The surface this binder covers is a largely helical patch of FlgB, a flagellar basal body rod protein from Myxococcia. Nonpolar side chains lie along its helices and a neighbouring loop, with charged residues among them. The binder is a helical miniprotein of 64 residues.

Target sequence: MKLFGHTLRVLEIGLDSRLRRHEILSGNVANADTPGYRGRDLDVRRATIRRVIDEAATASGETGVRVPGTPEDDVYEVDAPAGLDGNTVDIDRTMAGLAQNGLEYSALAKSIRKKLALLRYVVTDGQG

Starting binder: SEEDDEELDKNFKLVRPALKNFFIDAIGDDEKKIEKELKKLKKFFKKQGILSIEDMIFKVFGLP

Every structure and every effect on binding here comes from computational prediction, not from measurement. Each variant is built on, and compared with, the best design so far, which we call the template. Substitutions are always in the binder.

We begin with Glu54Ala/Leu63Glu, which is predicted to weaken binding. In the template, Glu54 on the binder's third helix forms a salt bridge with target Arg45, and Leu63 in the tail rests on target Val10. The variant cannot be placed reliably. Removing the salt bridge or putting a charge against a nonpolar residue could each be responsible.

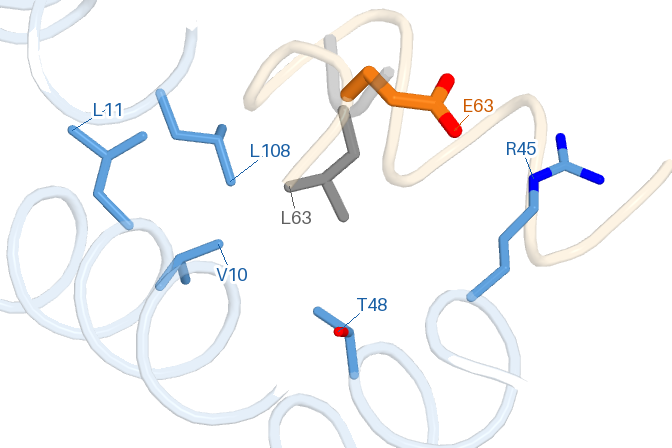
Leu63Glu near target Val10, Leu11 and Leu108, with the old side chain gray, the new one orange and target residues blue. Each close-up shows one of several predicted models, with close polar atoms joined by dashes; the text goes by what most predictions agree on, which may be fewer bonds.

With Ile53Pro/Ile57Leu, both in the third helix, predicted affinity increases. Pro53 keeps its predecessor's contact with target Ile49, while Leu57 extends from target Val52 to target Ile49 and Ile53. Binder Val15 also reaches target Ile53, though binder Pro64 loses a backbone hydrogen bond to target Arg45. Fuller nonpolar packing is a plausible cause, but neither substitution can be credited alone. Both enter the template.

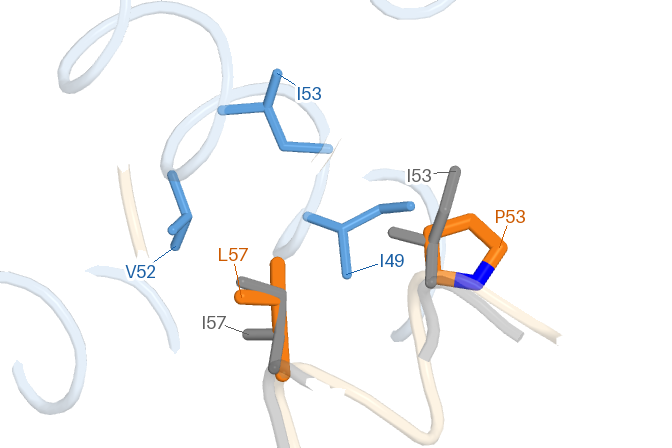
Ile53Pro/Ile57Leu beside target Ile49, Val52 and Ile53.

Pro64Trp, at the binder's C-terminus, is predicted to impair binding. The proline lies against target Glu104 and Leu108, its backbone now hydrogen-bonded to target Arg18. Tryptophan moves over to target Arg45, Thr48 and Ile49, and binder Pro53 and Phe58 lose touch with Ile49. The large ring seems to compete with its own neighbours.

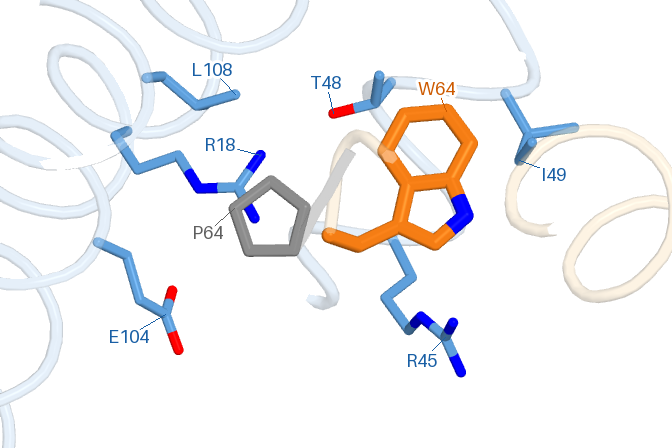
Pro64Trp with target Arg18, Arg45, Thr48, Ile49, Glu104 and Leu108.

Leu57Tyr makes the modelled interaction much weaker. Leucine sits among target Ile49, Val52 and Ile53, whereas the tyrosine variant has no dependable placement. A rigid ring with a polar tip probably fits this aliphatic patch poorly.

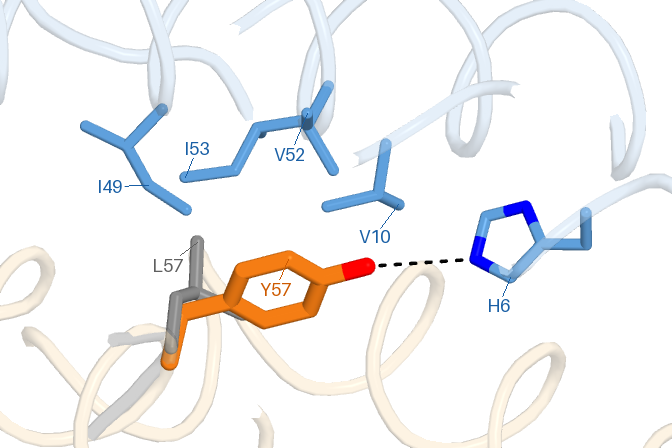
Leu57Tyr near target Ile49, Val52 and Ile53.

Phe22Arg, in the first helix, is predicted to be harmless. Old and new side chains only graze target Thr7, which may be why such different chemistry matters so little. The template keeps phenylalanine.

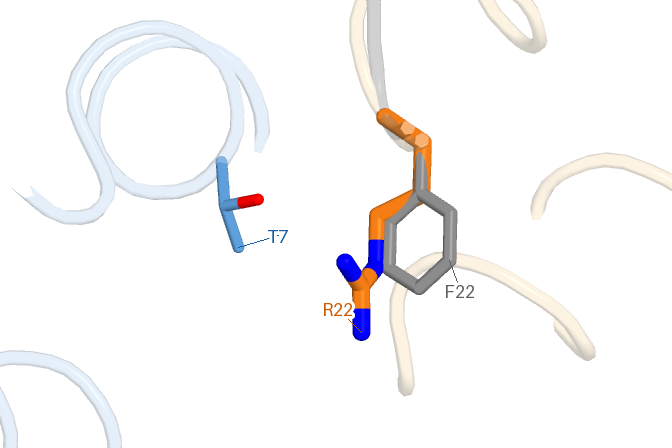
Phe22Arg next to target Thr7.

Phe61Tyr is predicted to strengthen binding. At the end of the third helix, either ring lies against target Thr7 and Val10, so the contacts do not explain the gain. The hydroxyl may suit a partly polar edge. Tyr61 is carried forward.

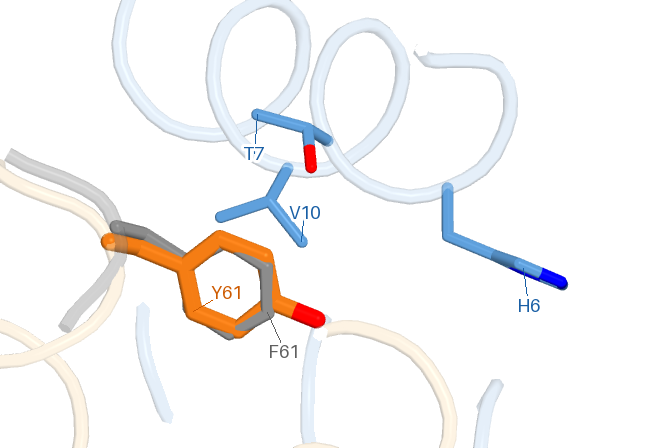
Phe61Tyr beside target His6, Thr7 and Val10.

For Leu57Phe, predicted affinity decreases. The ring keeps target Ile49 and reaches Val10 and Val52, but gives up target Ile53. Binder Leu63 meanwhile shifts from target Val10 to Leu108. Since both aromatics fare worse than leucine, shape probably matters here, with tyrosine's hydroxyl perhaps an extra burden.

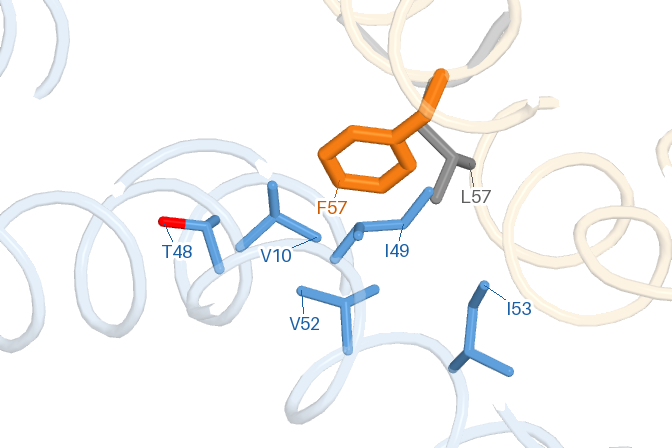
Leu57Phe among target Val10, Ile49, Val52 and Ile53.

Pro53Trp is predicted to be very harmful. Where proline touches only target Ile49, tryptophan also spreads over target Arg46, Ile53 and Val67, and new polar contacts appear elsewhere. But binder Glu54 leaves target Arg45 and Ile49 for a salt bridge with Arg46, and binder Phe58 loses target Thr48. Added contacts apparently cannot repay a displaced helix.

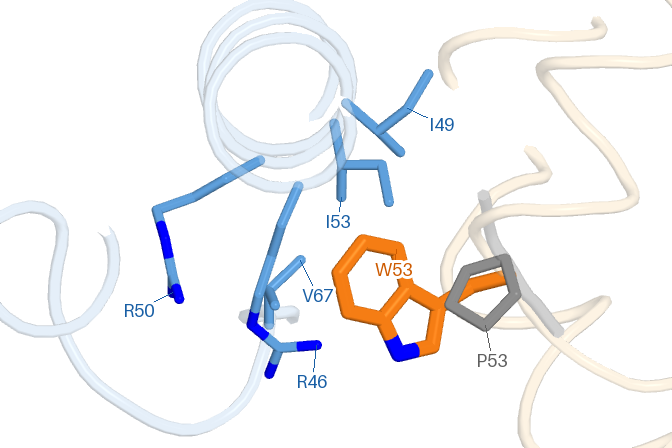
Pro53Trp with target Arg46, Ile49, Ile53 and Val67.

Leu14Phe/Ala18Phe, in the first helix, sharply impairs predicted binding. Leu14 nestles against target Ile53, Val65 and Arg66, and Ala18 just brushes target Val52 and Ala56. With both rings present, no convincing complex emerges. Crowding is likely, although we cannot assign it to either position.

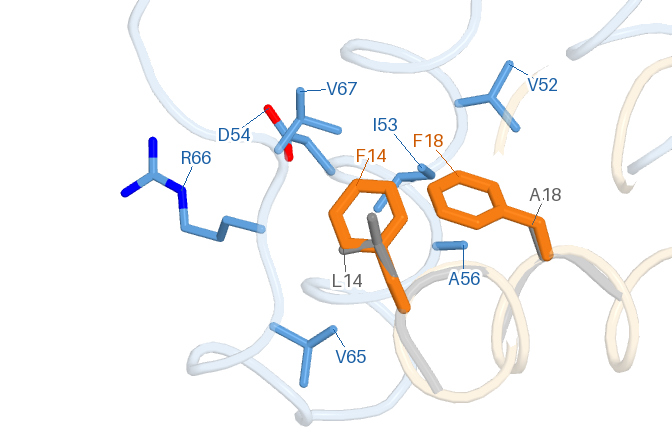
Leu14Phe/Ala18Phe, laid onto the earlier design's pose, near target Val52, Ile53, Ala56, Val65 and Arg66.

The modelled interaction gets weaker with Pro17Arg/Asp55Gln. In the first helix, Arg17 retains proline's contact with target Ala56, reaches Ser60 and forms a salt bridge with target Glu62. In the third, Asp55 has a salt bridge to target Arg45, while glutamine finds no lasting partner. The lost charge pair may outweigh the new one, or losing proline may itself be costly.

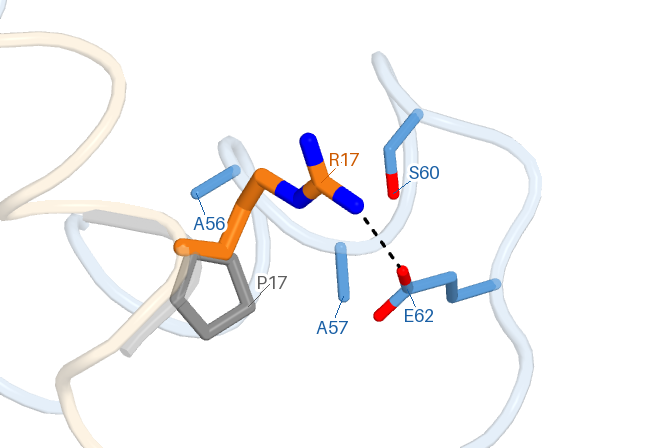
Pro17Arg beside target Ala56, Ala57, Ser60 and Glu62.

Leu14Trp is predicted to weaken binding severely. Leucine's fit against target Ile53, Val65 and Arg66 gives way to an uncertain placement of the whole binder. This time position 14 changes alone, which strengthens the inference that it has little room for a large ring.

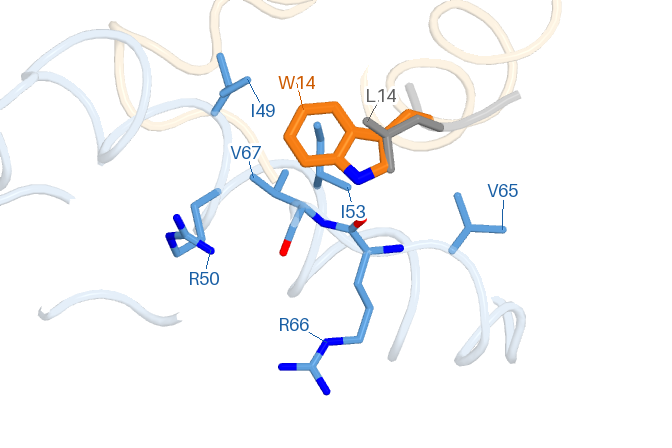
Leu14Trp, laid onto the earlier design's pose, near target Ile53, Val65, Arg66 and Val67.

Lys42Tyr/Tyr61Phe lowers predicted affinity. Position 42, in the second helix, has no persistent target contact with either side chain, and position 61 still meets target Thr7 and Val10. The result agrees with the earlier preference for Tyr61, though an indirect effect from position 42 remains possible.

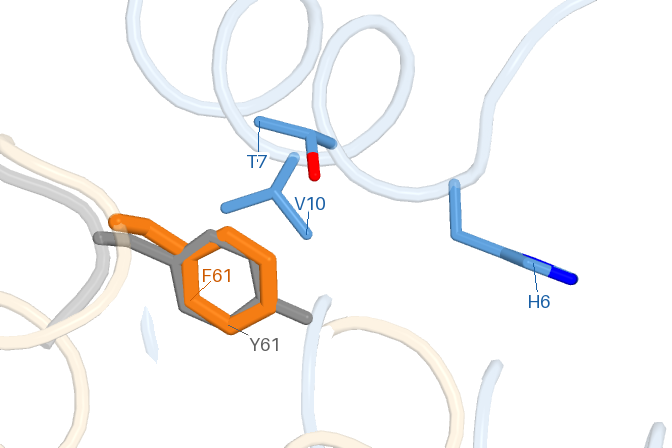
Tyr61Phe with target His6, Thr7 and Val10.

Phe58Tyr leaves predicted binding about the same. On the third helix, phenylalanine covers target Arg45, Thr48 and Ile49. Tyrosine keeps Arg45 and Ile49 but not Thr48, and binder Pro53 slips off Ile49. These contacts seem to be dispensable, and the template is unchanged.

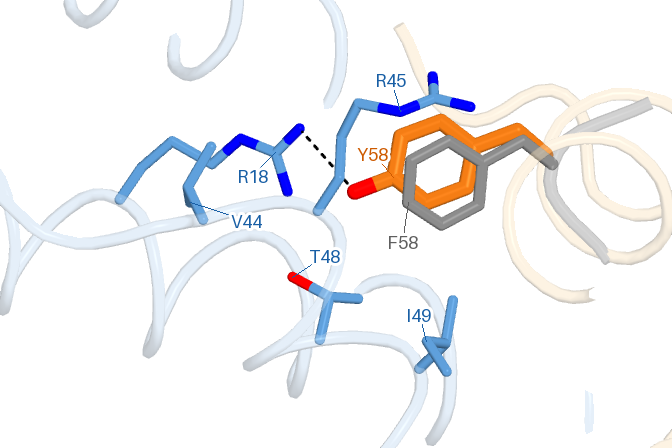
Phe58Tyr near target Arg45, Thr48 and Ile49.

Phe58Ser is predicted to be helpful. Serine gives up the ring's packing and hydrogen-bonds to target Arg45. Binder Glu54 gains a backbone hydrogen bond to that arginine, binder Leu14 reaches target Val67, and binder Pro64 settles against target Arg18, although Pro53 loses target Ile49. A small polar residue may let the surfaces seat better than either ring does. Ser58 joins the template.

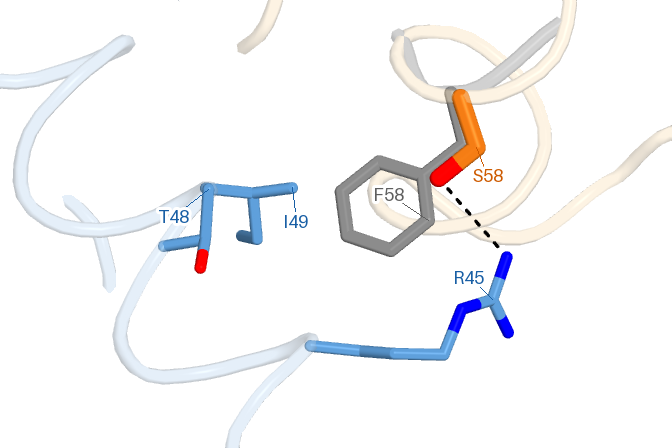
Phe58Ser beside target Arg45, Thr48 and Ile49.

With Ala18Pro, predicted affinity hardly changes. Alanine skims target Val52 and Ala56, while proline lies against both and target Ile53. Helix strain might offset the extra packing, but the contacts alone do not say. Alanine stays.

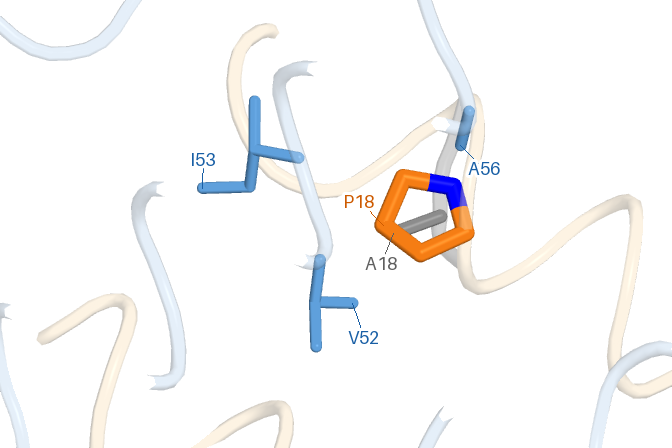
Ala18Pro against target Val52, Ile53 and Ala56.

Asp25Asn is predicted to be harmful. From the first helix, aspartate contacts target Phe4 and His6, and hydrogen-bonds to the backbone of His6 and Thr7 and to the Thr7 side chain. Asparagine only skirts target Lys2, Leu3 and His6. Despite some new contacts elsewhere, binder Ile24 loses target His6 and Ser58 loses target Arg45. The carboxylate probably caps the start of the target helix, where exposed backbone NH groups favor a negative acceptor.

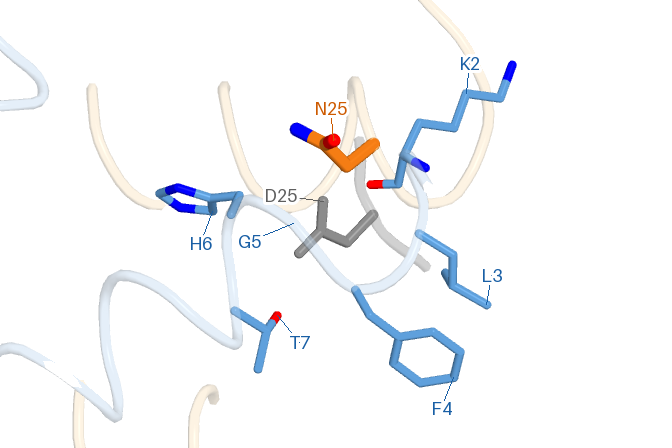
Asp25Asn with target Lys2, Leu3, Phe4, His6 and Thr7.

Glu54Lys causes a large drop in predicted affinity. Lysine lies along target Arg45 and Ile49 as glutamate does, but the backbone hydrogen bond disappears and a positive charge now sits close to Arg45. Repulsion is a likely contributor.

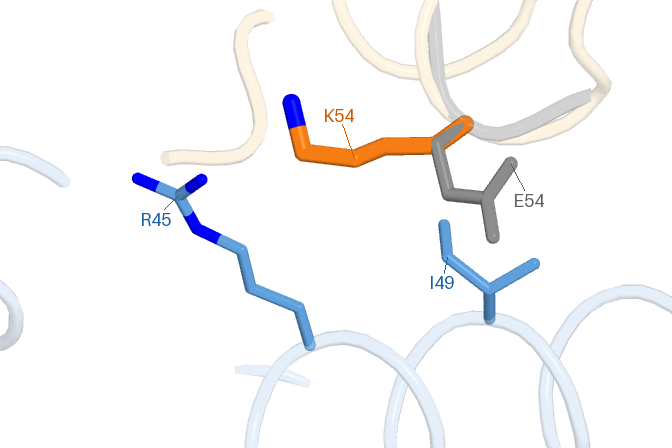
Glu54Lys near target Arg45 and Ile49, with the old binder laid onto the new pose.

Glu54Asn/Asp55Trp is predicted to impair binding. Asn54 stays against target Arg45 and Ile49 without the backbone hydrogen bond, and Trp55 makes no stable contact in place of aspartate's salt bridge. Both negative charges near Arg45 go at once, so their contributions cannot be separated.

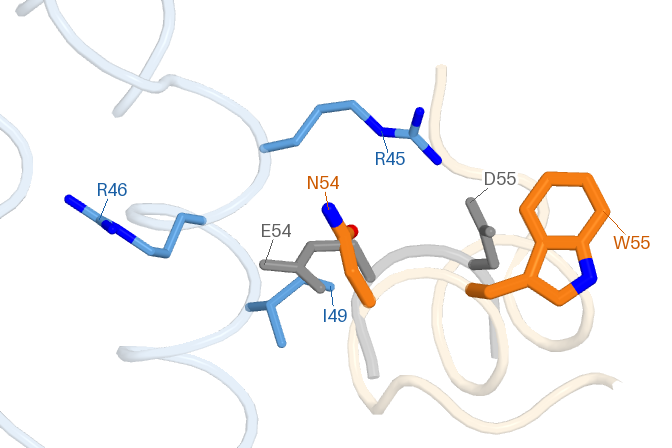
Glu54Asn/Asp55Trp beside target Arg45, Arg46 and Ile49.

With Glu54Ile, the modelled interaction gets far weaker. Isoleucine touches target Arg45, Arg46 and Ile49, but the backbone hydrogen bond is lost, and binder Pro64 leaves target Arg18. Every variant that replaces Glu54 fares worse, suggesting that packing cannot stand in for an acid beside these arginines.

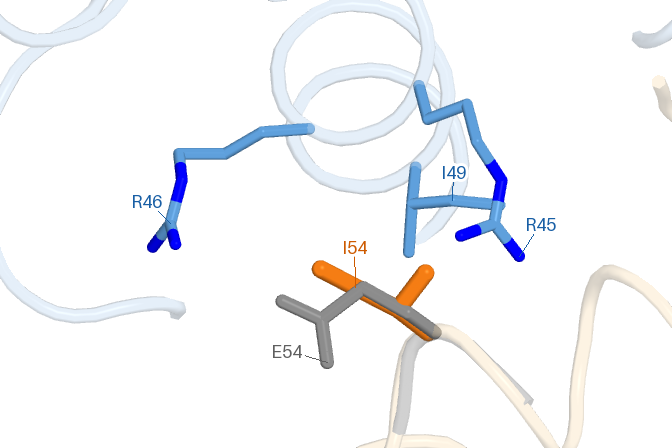
Glu54Ile with target Arg45, Arg46 and Ile49, the old binder laid onto the new pose.

The best design overall is therefore Ile53Pro/Ile57Leu/Phe58Ser/Phe61Tyr. It is predicted to bind much more strongly than the starting design, and its interface is modelled with confidence.

Final binder: SEEDDEELDKNFKLVRPALKNFFIDAIGDDEKKIEKELKKLKKFFKKQGILSPEDMLSKVYGLP

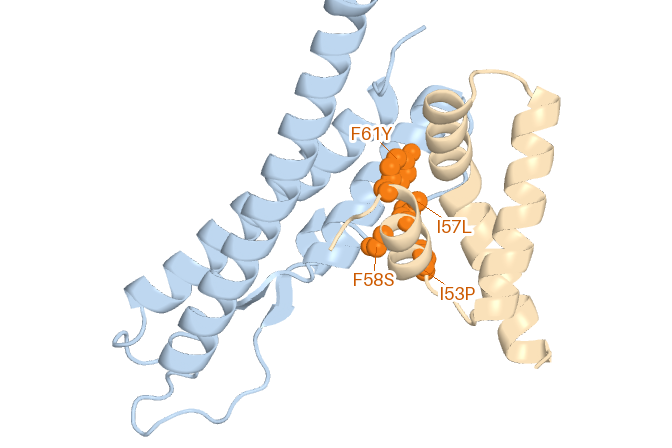
The whole final complex, with the target pale blue, the binder pale orange and the side chains that differ from the start as orange spheres.

So what does this target want? On its nonpolar face, the predictions favor moderately sized aliphatic side chains: binder Leu57 against target Ile49, Val52 and Ile53, and binder Leu14 between target Ile53 and the Val65 to Val67 loop. Tyrosine is preferred at binder position 61, over target Thr7 and Val10, and compact prolines are accommodated at positions 53 and 64.

At the polar sites, the predictions favor binder Asp25 at the start of the target helix bearing His6 and Thr7, and binder Glu54 with a small, hydrogen-bonding Ser58 at target Arg45. Binder Asp55 pairs with that arginine too, although it is never changed on its own.

What they disfavor is a large ring at binder positions 14, 53, 57 or 64, loss of the acid at 25 or 54, and a positive charge facing target Arg45. In these models, an extra contact is seldom worth disturbing the ones already in place.